# Reading a minibinder interface on an anti-sigma factor antagonist

The surface this binder covers is a mostly helical face of an anti-sigma factor antagonist from an unclassified Pseudanabaena. A hydrophobic patch runs across it, bordered by arginines and by loops bearing aspartates and an exposed phenylalanine. All structures and binding effects here are model predictions, not experimental findings.

Target: MSSTIVRELKLSGIFDLNCSSSIDRAATAAIKDGIATLLINMRDVTFMDSRGLRVLVCLLRTLKPHGIGVAVCSLSPQVKVLFEITSMHRLFEIYDRSDGLALDDDAVTSIQLSAA

Starting binder, 91 residues: SDLIDERLDILDAAVLRALRRLLRGGPPELRRRVRRAMRTPRFRRLRASVDARFPDPDLRRAFERAVREGRGEKLERLAIAHIEVALAEER

A model of the two together, with the target as the first chain:
Amino acid sequence: MSSTIVRELKLSGIFDLNCSSSIDRAATAAIKDGIATLLINMRDVTFMDSRGLRVLVCLLRTLKPHGIGVAVCSLSPQVKVLFEITSMHRLFEIYDRSDGLALDDDAVTSIQLSAA
Amino acid sequence: SDLIDERLDILDAAVLRALRRLLRGGPPELRRRVRRAMRTPRFRRLRASVDARFPDPDLRRAFERAVREGRGEKLERLAIAHIEVALAEER
């Protein structure tokens, strides 16, 4: 039942509404695999809008009933401003880097969202 | 929750207001880029969403309050980032 597994999801590109299917698939896999925490690595996310943030909020809400935490890391300056203005820093655990949270390479999945 | 969704809708309206302000008072080259960006699919969707959501007077008042809360510089930075990505997508 309880798990200590941290899975890292490395995203790249533009994080907007078009990401919903990719994020939904990752949520489904996290539930099926019974992980403890899904860490969203945003280092290579170059732009995010309100619709992308809505996808992230939906992810949090989907995983919470299954006991799965959601954290974000490596926010770019543009994404930090977005989180600050919307007060989303109160909703998500936010880390500067991913190191120390995901323990091995098998716990990392990379998703190319879209390029601009 | 509806409160989070409302906050994100207010952000969309605030971004559009920041864009319109740049269109009126920005340097000529920036104003031209704003006009181009507003014709992109990204901004057509954004504008349509805001228009659909702000017939409600309570949401409109919330938008006006958010604009007045001293976040102008940060909203400008978000608006410029939206312009840049919209124009990059168009190329």
């Amino acid at each position: 039942m309880s798990s200590t597994i941290v899975r890292e999801l490395k995203l790249s590109g533009i994080f907007d509404l078009n990401c919903s299917s990719s994020i939904d698939r990752a949520a489904t896999a996290a539930i099926k695999d019974g992980i403890a925490t899904l860490l969203i690595n945003m280092r290579d996310v170059t732009f995010m809008d309100s619709r992308g943030l809505r996808v992230l909020v939906c992810l949090l809400r989907t995983l919470k009933p299954h006991g799965i935490g959601v954290a974000v890391c490596s926010l770019s300056p543009q994404v930090k401003v977005l989180f600050e203005i919307t007060s989303m820093h109160r909703l998500f655990e936010i880390y500067d880097r991913s190191d120390g949270l995901a323990l091995d390479d098998d716990a990392v999945t990379s998703i190319q969202l879209s390029a601009a | 929750s509806d409160l989070i969704d409302e906050r994100l809708d207010i952000l969309d309206a605030a971004v559009l207001r920041a864009l319109r302000r740049l269109l009126r008072g920005g340097p000529p080259e920036l104003r031209r880029r704003v006009r181009r960006a507003m014709r992109t699919p990204r901004f057509r969707r954004l504008r349509a969403s805001v228009d659909a959501r702000f017939p409600d007077p309570d949401l409109r008042r919330a938008f006006e309050r958010a604009v007045r809360e001293g976040r102008g510089e940060k909203l400008e930075r978000l608006a410029i980032a939206h312009i840049e990505v919209a124009l990059a997508e168009e190329r």

Binder helix 1 lies along target Ser50 to Val57, helix 3 reaches the charged rim, and helix 5 runs from target Ile85 toward Phe47 and Ile14. Each variant is compared with the parent sequence, the best design up to that point. Changes always refer to the binder.

## 1. Arg7Glu and Arg42Ile

Arg7, in helix 1, hydrogen-bonds to the backbone of target Thr86, while Arg42, in helix 3, forms salt bridges with target Asp16 and Asp49. Upon these changes, the complex is predicted to form far less readily. The binder shifts, Glu7 finds no lasting partner, and Ile42 settles against target Phe47. That hydrophobic contact probably cannot repay the lost polar bonds.

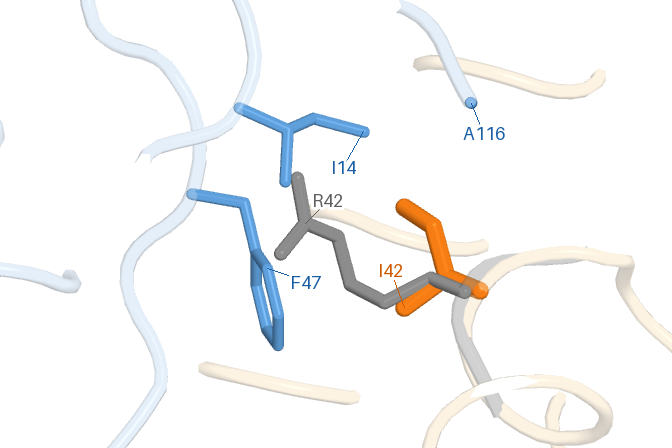
Arg42Ile near target Ile14, Phe47 and Ala116, with the old binder overlaid on the new pose; the old side chain is gray, the new one orange and the target blue. Dashes in these pictures mark polar contacts in a single prediction; the discussion ignores those that don't recur across predictions.

## 2. Leu11Asn and Val85Tyr

Leu11, in helix 1, rests against target Thr86, and Val85, in helix 5, against target Ile14 and Phe47. For this variant, predicted affinity falls sharply. No reliable binding arrangement emerges, so any explanation is tentative: asparagine may be too polar for its surroundings, or tyrosine too large.

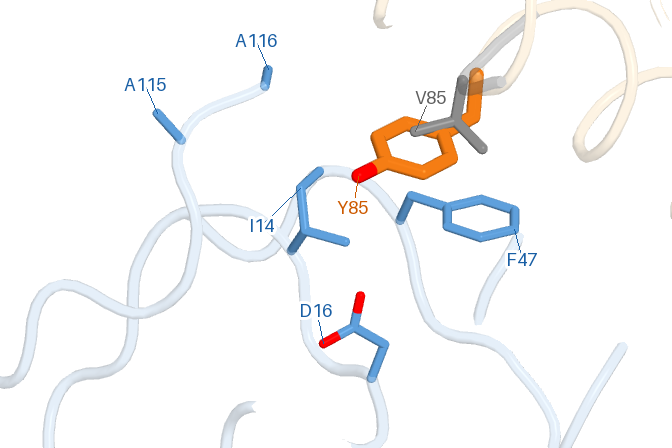
Val85Tyr with target Ile14, Asp16, Phe47, Ala115 and Ala116.

## 3. Ile4Asp and Arg42Ile

Ile4, in helix 1, sits against target Val57 and Leu91, and Arg42 pairs with the target's aspartates. With the parent sequence as the baseline, the changes greatly lower predicted affinity. The binder slides, Asp4 holds nothing, and Ile42 again meets target Phe47. A carboxylate likely suits the hydrophobic site poorly, compounding the loss of the salt bridges.

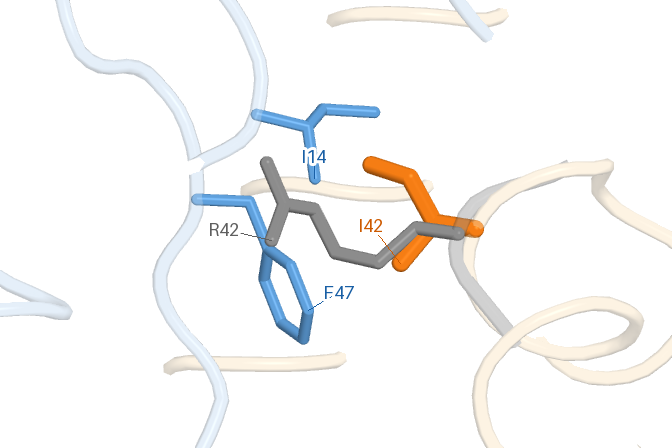
Arg42Ile near target Ile14 and Phe47, with the old binder overlaid on the new pose.

## 4. Asp9Val and Arg42Gln

Asp9, in helix 1, pairs with target Arg54, so both positions start in salt bridges. After these changes, the modelled complex forms much less readily. Val9 makes no stable contact, and Gln42 only grazes target Phe47. Polarity alone seems no substitute for charge at 42, though the loss at 9 may also matter.

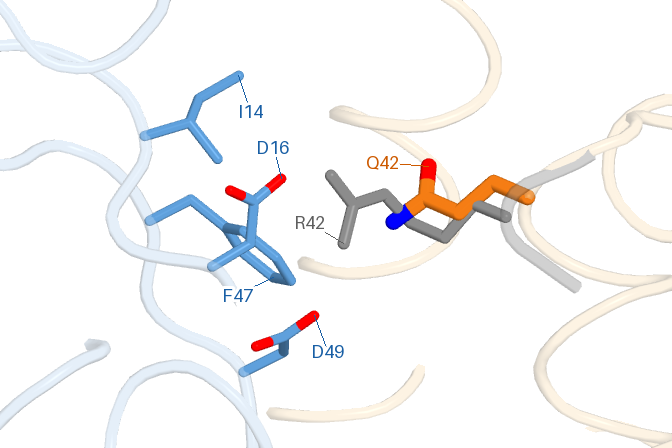
Arg42Gln with target Ile14, Asp16, Phe47 and Asp49.

## 5. Asp9Pro and Val85Ile

Asp9 bridges to target Arg54, and Val85 contacts target Ile14 and Phe47. This variant's predicted affinity falls. Ile85 keeps the valine's partners, whereas Pro9 loses the salt bridge. Proline is the likelier culprit, since it also lacks the amide hydrogen a helix needs.

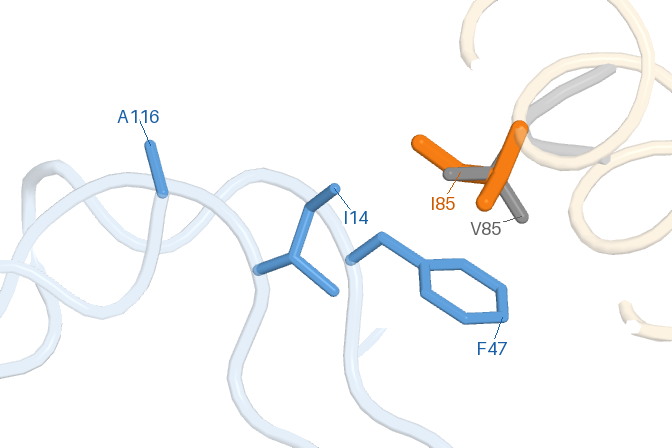
Val85Ile with target Ile14, Phe47 and Ala116.

## 6. Arg7Pro and Lys74Tyr

Arg7 bonds to target Thr86. Lys74, in helix 5, lies across target Val81 and Ile85 and pairs with Glu84. Relative to the parent sequence, the changes lower computed affinity. Tyr74 retains the hydrophobic contacts but not the salt bridge, and Pro7 lets go of Thr86. Either loss, or proline straining helix 1, could be responsible.

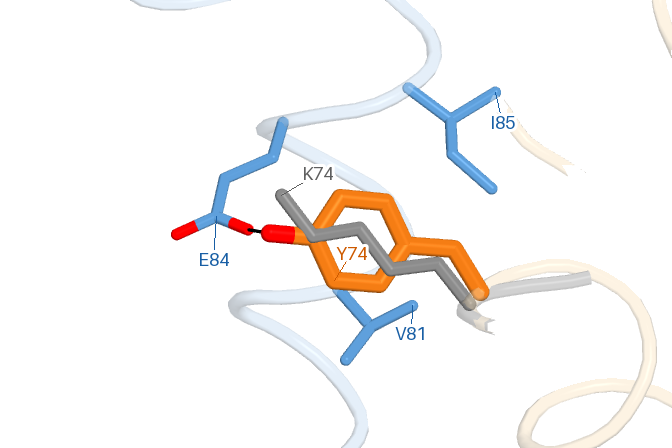
Lys74Tyr with target Val81, Glu84 and Ile85.

## 7. Leu11Ala and His82Gln

Leu11 touches target Thr86, and His82, in helix 5, leans on target Phe47. Upon these changes, the complex is predicted to form about as readily. Ala11 hardly reaches Thr86, Gln82 still covers Phe47, and binder Arg7 gains a hydrogen bond to target Ser87. Neither leucine's bulk nor histidine's ring appears essential.

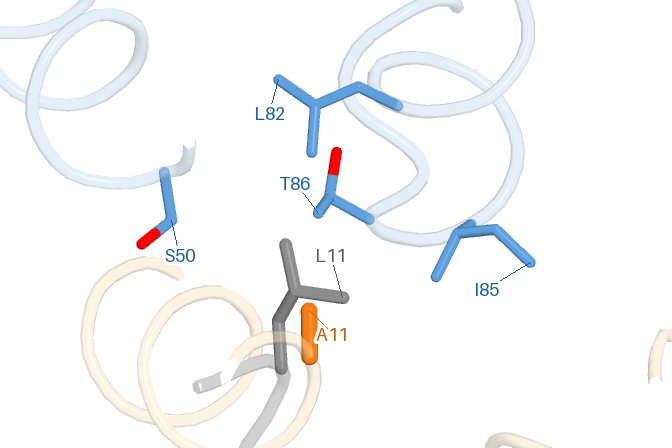
Leu11Ala with target Ser50, Leu82, Ile85 and Thr86.

## 8. Asp5Thr and Ala88Leu

Asp5, in helix 1, pairs with target Arg54, and Ala88, late in helix 5, meets the target's terminal Ala116. For this variant, expected affinity stays roughly level. Thr5 just brushes Arg54, while Leu88 keeps the Ala116 contact. The salt bridge may be dispensable because binder Asp9 also engages Arg54.

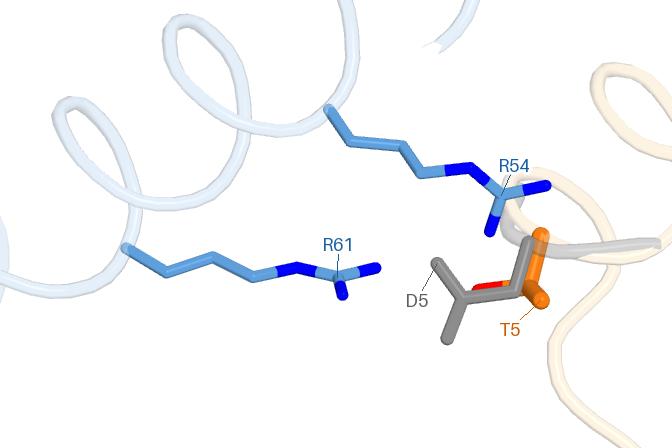
Asp5Thr with target Arg54 and Arg61.

## 9. Leu11Val and Glu89Leu

Leu11 contacts target Thr86. Glu89, near the end of helix 5, touches target Ile14 and sits close to the like-charged Asp16. The changes keep predicted affinity near the parent's baseline. Val11 lightly contacts target Leu82, Ile85 and Thr86, and Leu89 stays against Ile14. Any relief from repulsion may be offset by binder Val85 losing Ile14.

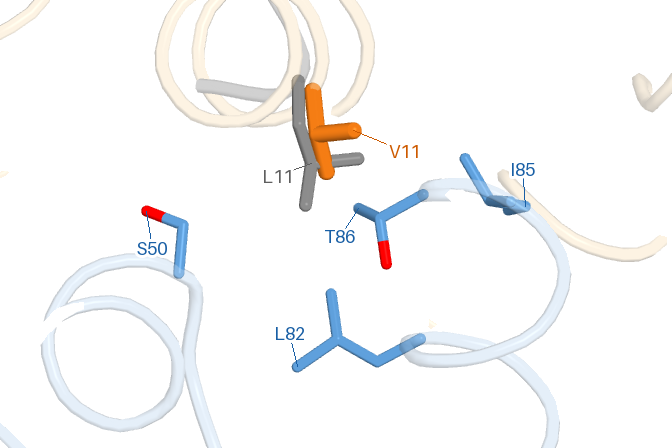
Leu11Val with target Ser50, Leu82, Ile85 and Thr86.

## 10. Glu29Gly and Arg77Ile

Glu29, in helix 2, has no regular partner on the target, and Arg77, in helix 5, skims target Val81. With these changes, the modelled complex forms more readily, and the variant becomes the parent sequence. Ile77 now nestles against Val81, while Gly29 remains out of contact. Target Ile85 gains binder Leu11 but loses Lys74, Leu78 and its hydrogen bond from Arg71. Better hydrophobic packing at 77 is the plausible reason, though the changes are not tested separately.

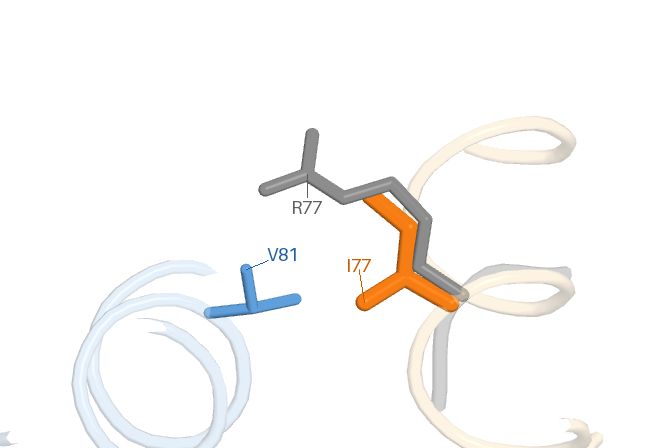
Arg77Ile with target Val81.

## 11. Leu75Gln and Glu89His

Leu75, in helix 5, covers target Ile85, and Glu89 lies near target Asp16. For this variant, predicted affinity drops. Gln75 still meets Ile85. His89 touches target Ile14 and hydrogen-bonds to the Ala115 backbone, while binder Val85 loses Ile14. Since position 89 tolerates leucine, I suspect the polar amide set against Ile85.

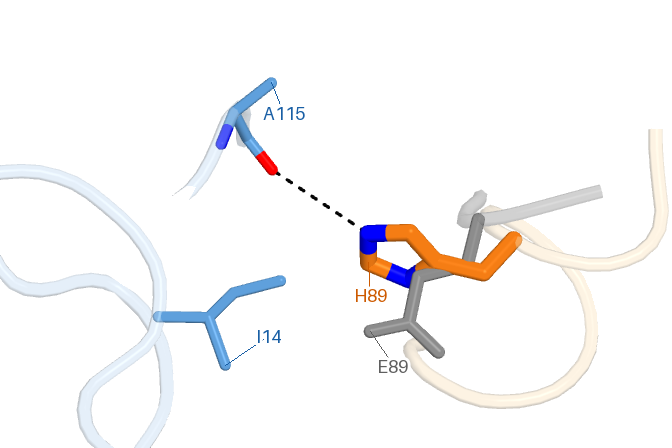
Glu89His with target Ile14 and Ala115.

## 12. Ile4Val and Lys74Val

Ile4 contacts target Val57 and Leu91, while Lys74 touches target Val81 and pairs with Glu84. Against the parent sequence, the changes cut predicted affinity severely. The binder has no dependable placement to inspect. Valine may be too short at 4, and it cannot supply a salt bridge at 74.

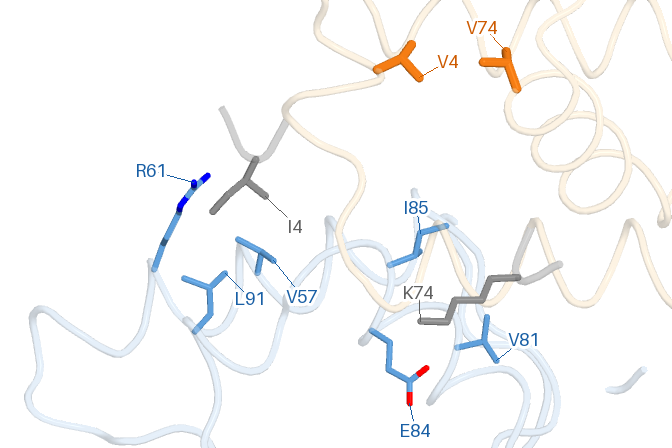
Ile4Val and Lys74Val overlaid on the earlier pose, with target Val57, Arg61, Val81, Glu84, Ile85 and Leu91.

## 13. Leu75Ala and Ala88Phe

Leu75 rests on target Ile85, and Ala88 now only skirts target Ala116. Upon these changes, the complex is expected to form far less readily, and its geometry is uncertain. Alanine may leave Ile85 uncovered, consistent with the glutamine result. Phenylalanine could also crowd position 88, although leucine fits there.

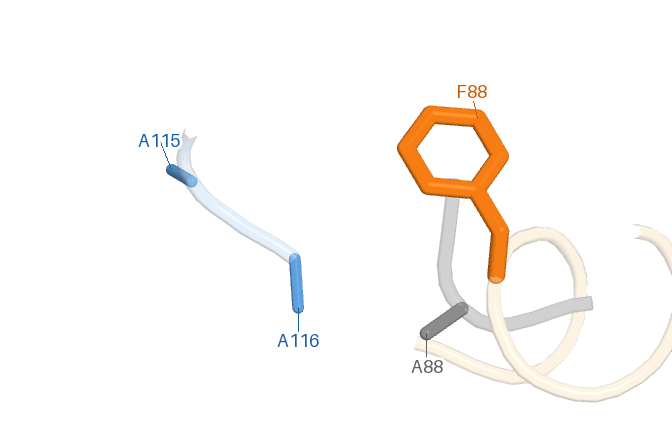
Ala88Phe overlaid on the earlier pose, with target Ala115 and Ala116.

## 14. Ser1Pro and Ser49Arg

Ser1, at the binder's N-terminus, has no persistent contact in this parent, and Ser49, in helix 3, hydrogen-bonds to target Arg51. For this variant, predicted affinity rises, so both changes are carried forward. Pro1 stays free, Arg49 lies against Arg51 despite their like charges, and binder Asp9 gives up target Arg54 and now pairs with Arg51. Arginines can stack when a carboxylate is nearby, but the contacts do not clearly explain the gain.

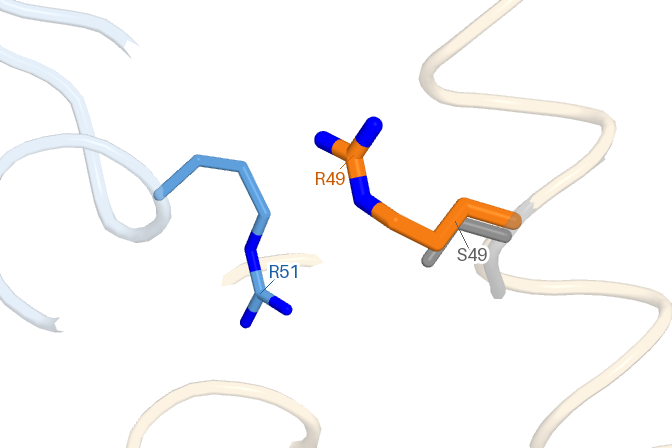
Ser49Arg with target Arg51.

## 15. Asp9Arg and Val85Gln

Asp9 pairs with target Arg51, and Val85 sits against target Ile14 and Phe47. With the new parent as the baseline, the changes strongly lower computed affinity. Arg9 finds no partner, Gln85 keeps the valine's neighbors, and binder Ile4 loses target Leu91. Charge reversal beside the target's arginines and an amide on a hydrophobic patch probably both cost something.

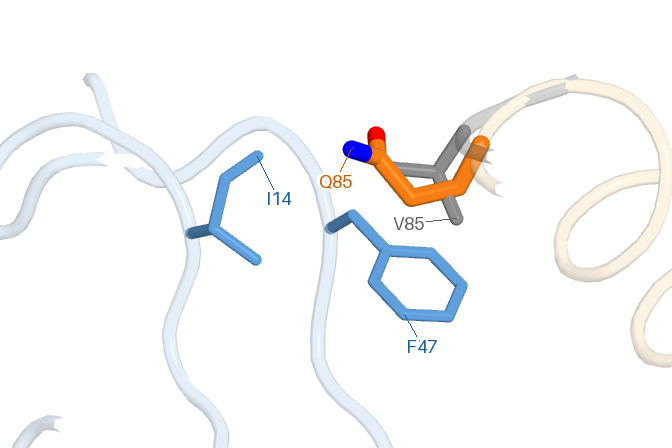
Val85Gln with target Ile14 and Phe47.

## 16. Ile4Val and Asp9Arg

Ile4 contacts target Val57 and Leu91, and Asp9 bridges to target Arg51. After these changes, the complex is predicted to form much less readily, with no trustworthy binding mode. Each change also appears in another heavily penalized variant, so reduced packing and charge repulsion both remain suspects.

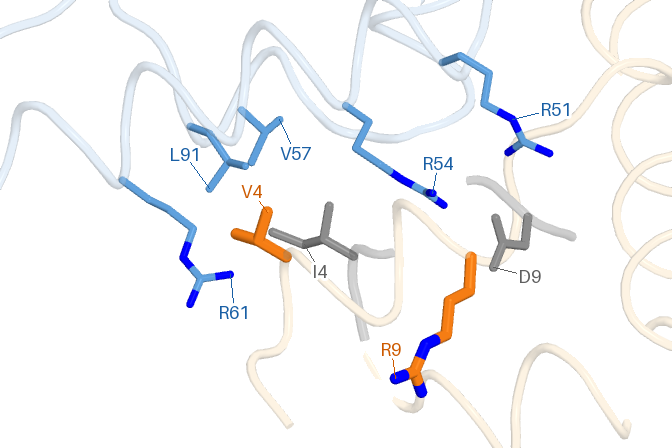
Ile4Val and Asp9Arg with target Arg51, Arg54, Val57, Arg61 and Leu91.

## What this target asks of a binder

The best design is variant 14, carrying Ser1Pro, Glu29Gly, Ser49Arg and Arg77Ile. It is predicted to bind far better than the starting design, with a confidently modelled interface.

Final binder: PDLIDERLDILDAAVLRALRRLLRGGPPGLRRRVRRAMRTPRFRRLRARVDARFPDPDLRRAFERAVREGRGEKLEILAIAHIEVALAEER

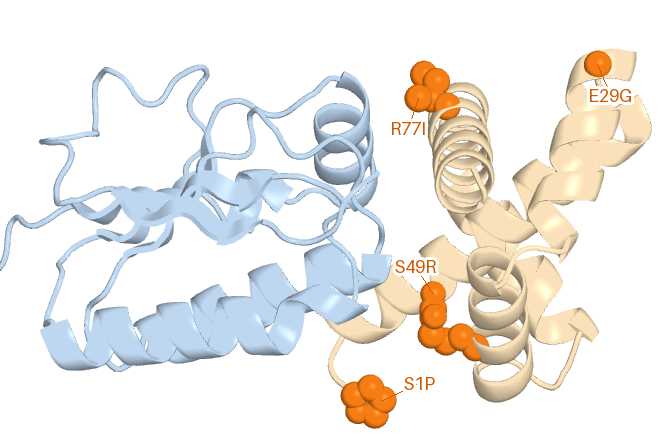
The final complex, with the target pale blue, the binder pale orange and side chains that differ from the start as orange spheres.

Because every change comes paired, these preferences are inferences. The predictions favor aliphatic side chains over the target's hydrophobic surface: binder Ile4 on Val57 and Leu91, Leu75 on Ile85, Ile77 on Val81, and Val85 on Ile14 and Phe47. Binder Leu8 and Leu78, never varied, also lie on this surface.

Around the rim, they favor binder Arg42 facing target Asp16 and Asp49, Lys74 facing Glu84, and Asp9 beside Arg51 and Arg54. Binder Asp12, also never varied, engages target Ser50 and Arg51. Binder Arg49 is the exception to charge matching, accepted against target Arg51.

There is some latitude at binder positions 5, 11, 82, 88 and 89, mostly for small or aliphatic residues, with glutamine tolerated at 82. The predictions argue against removing the charge at 9, 42 or 74, shortening Ile4 or Leu75, making either polar, placing tyrosine or glutamine at 85, and putting proline within helix 1.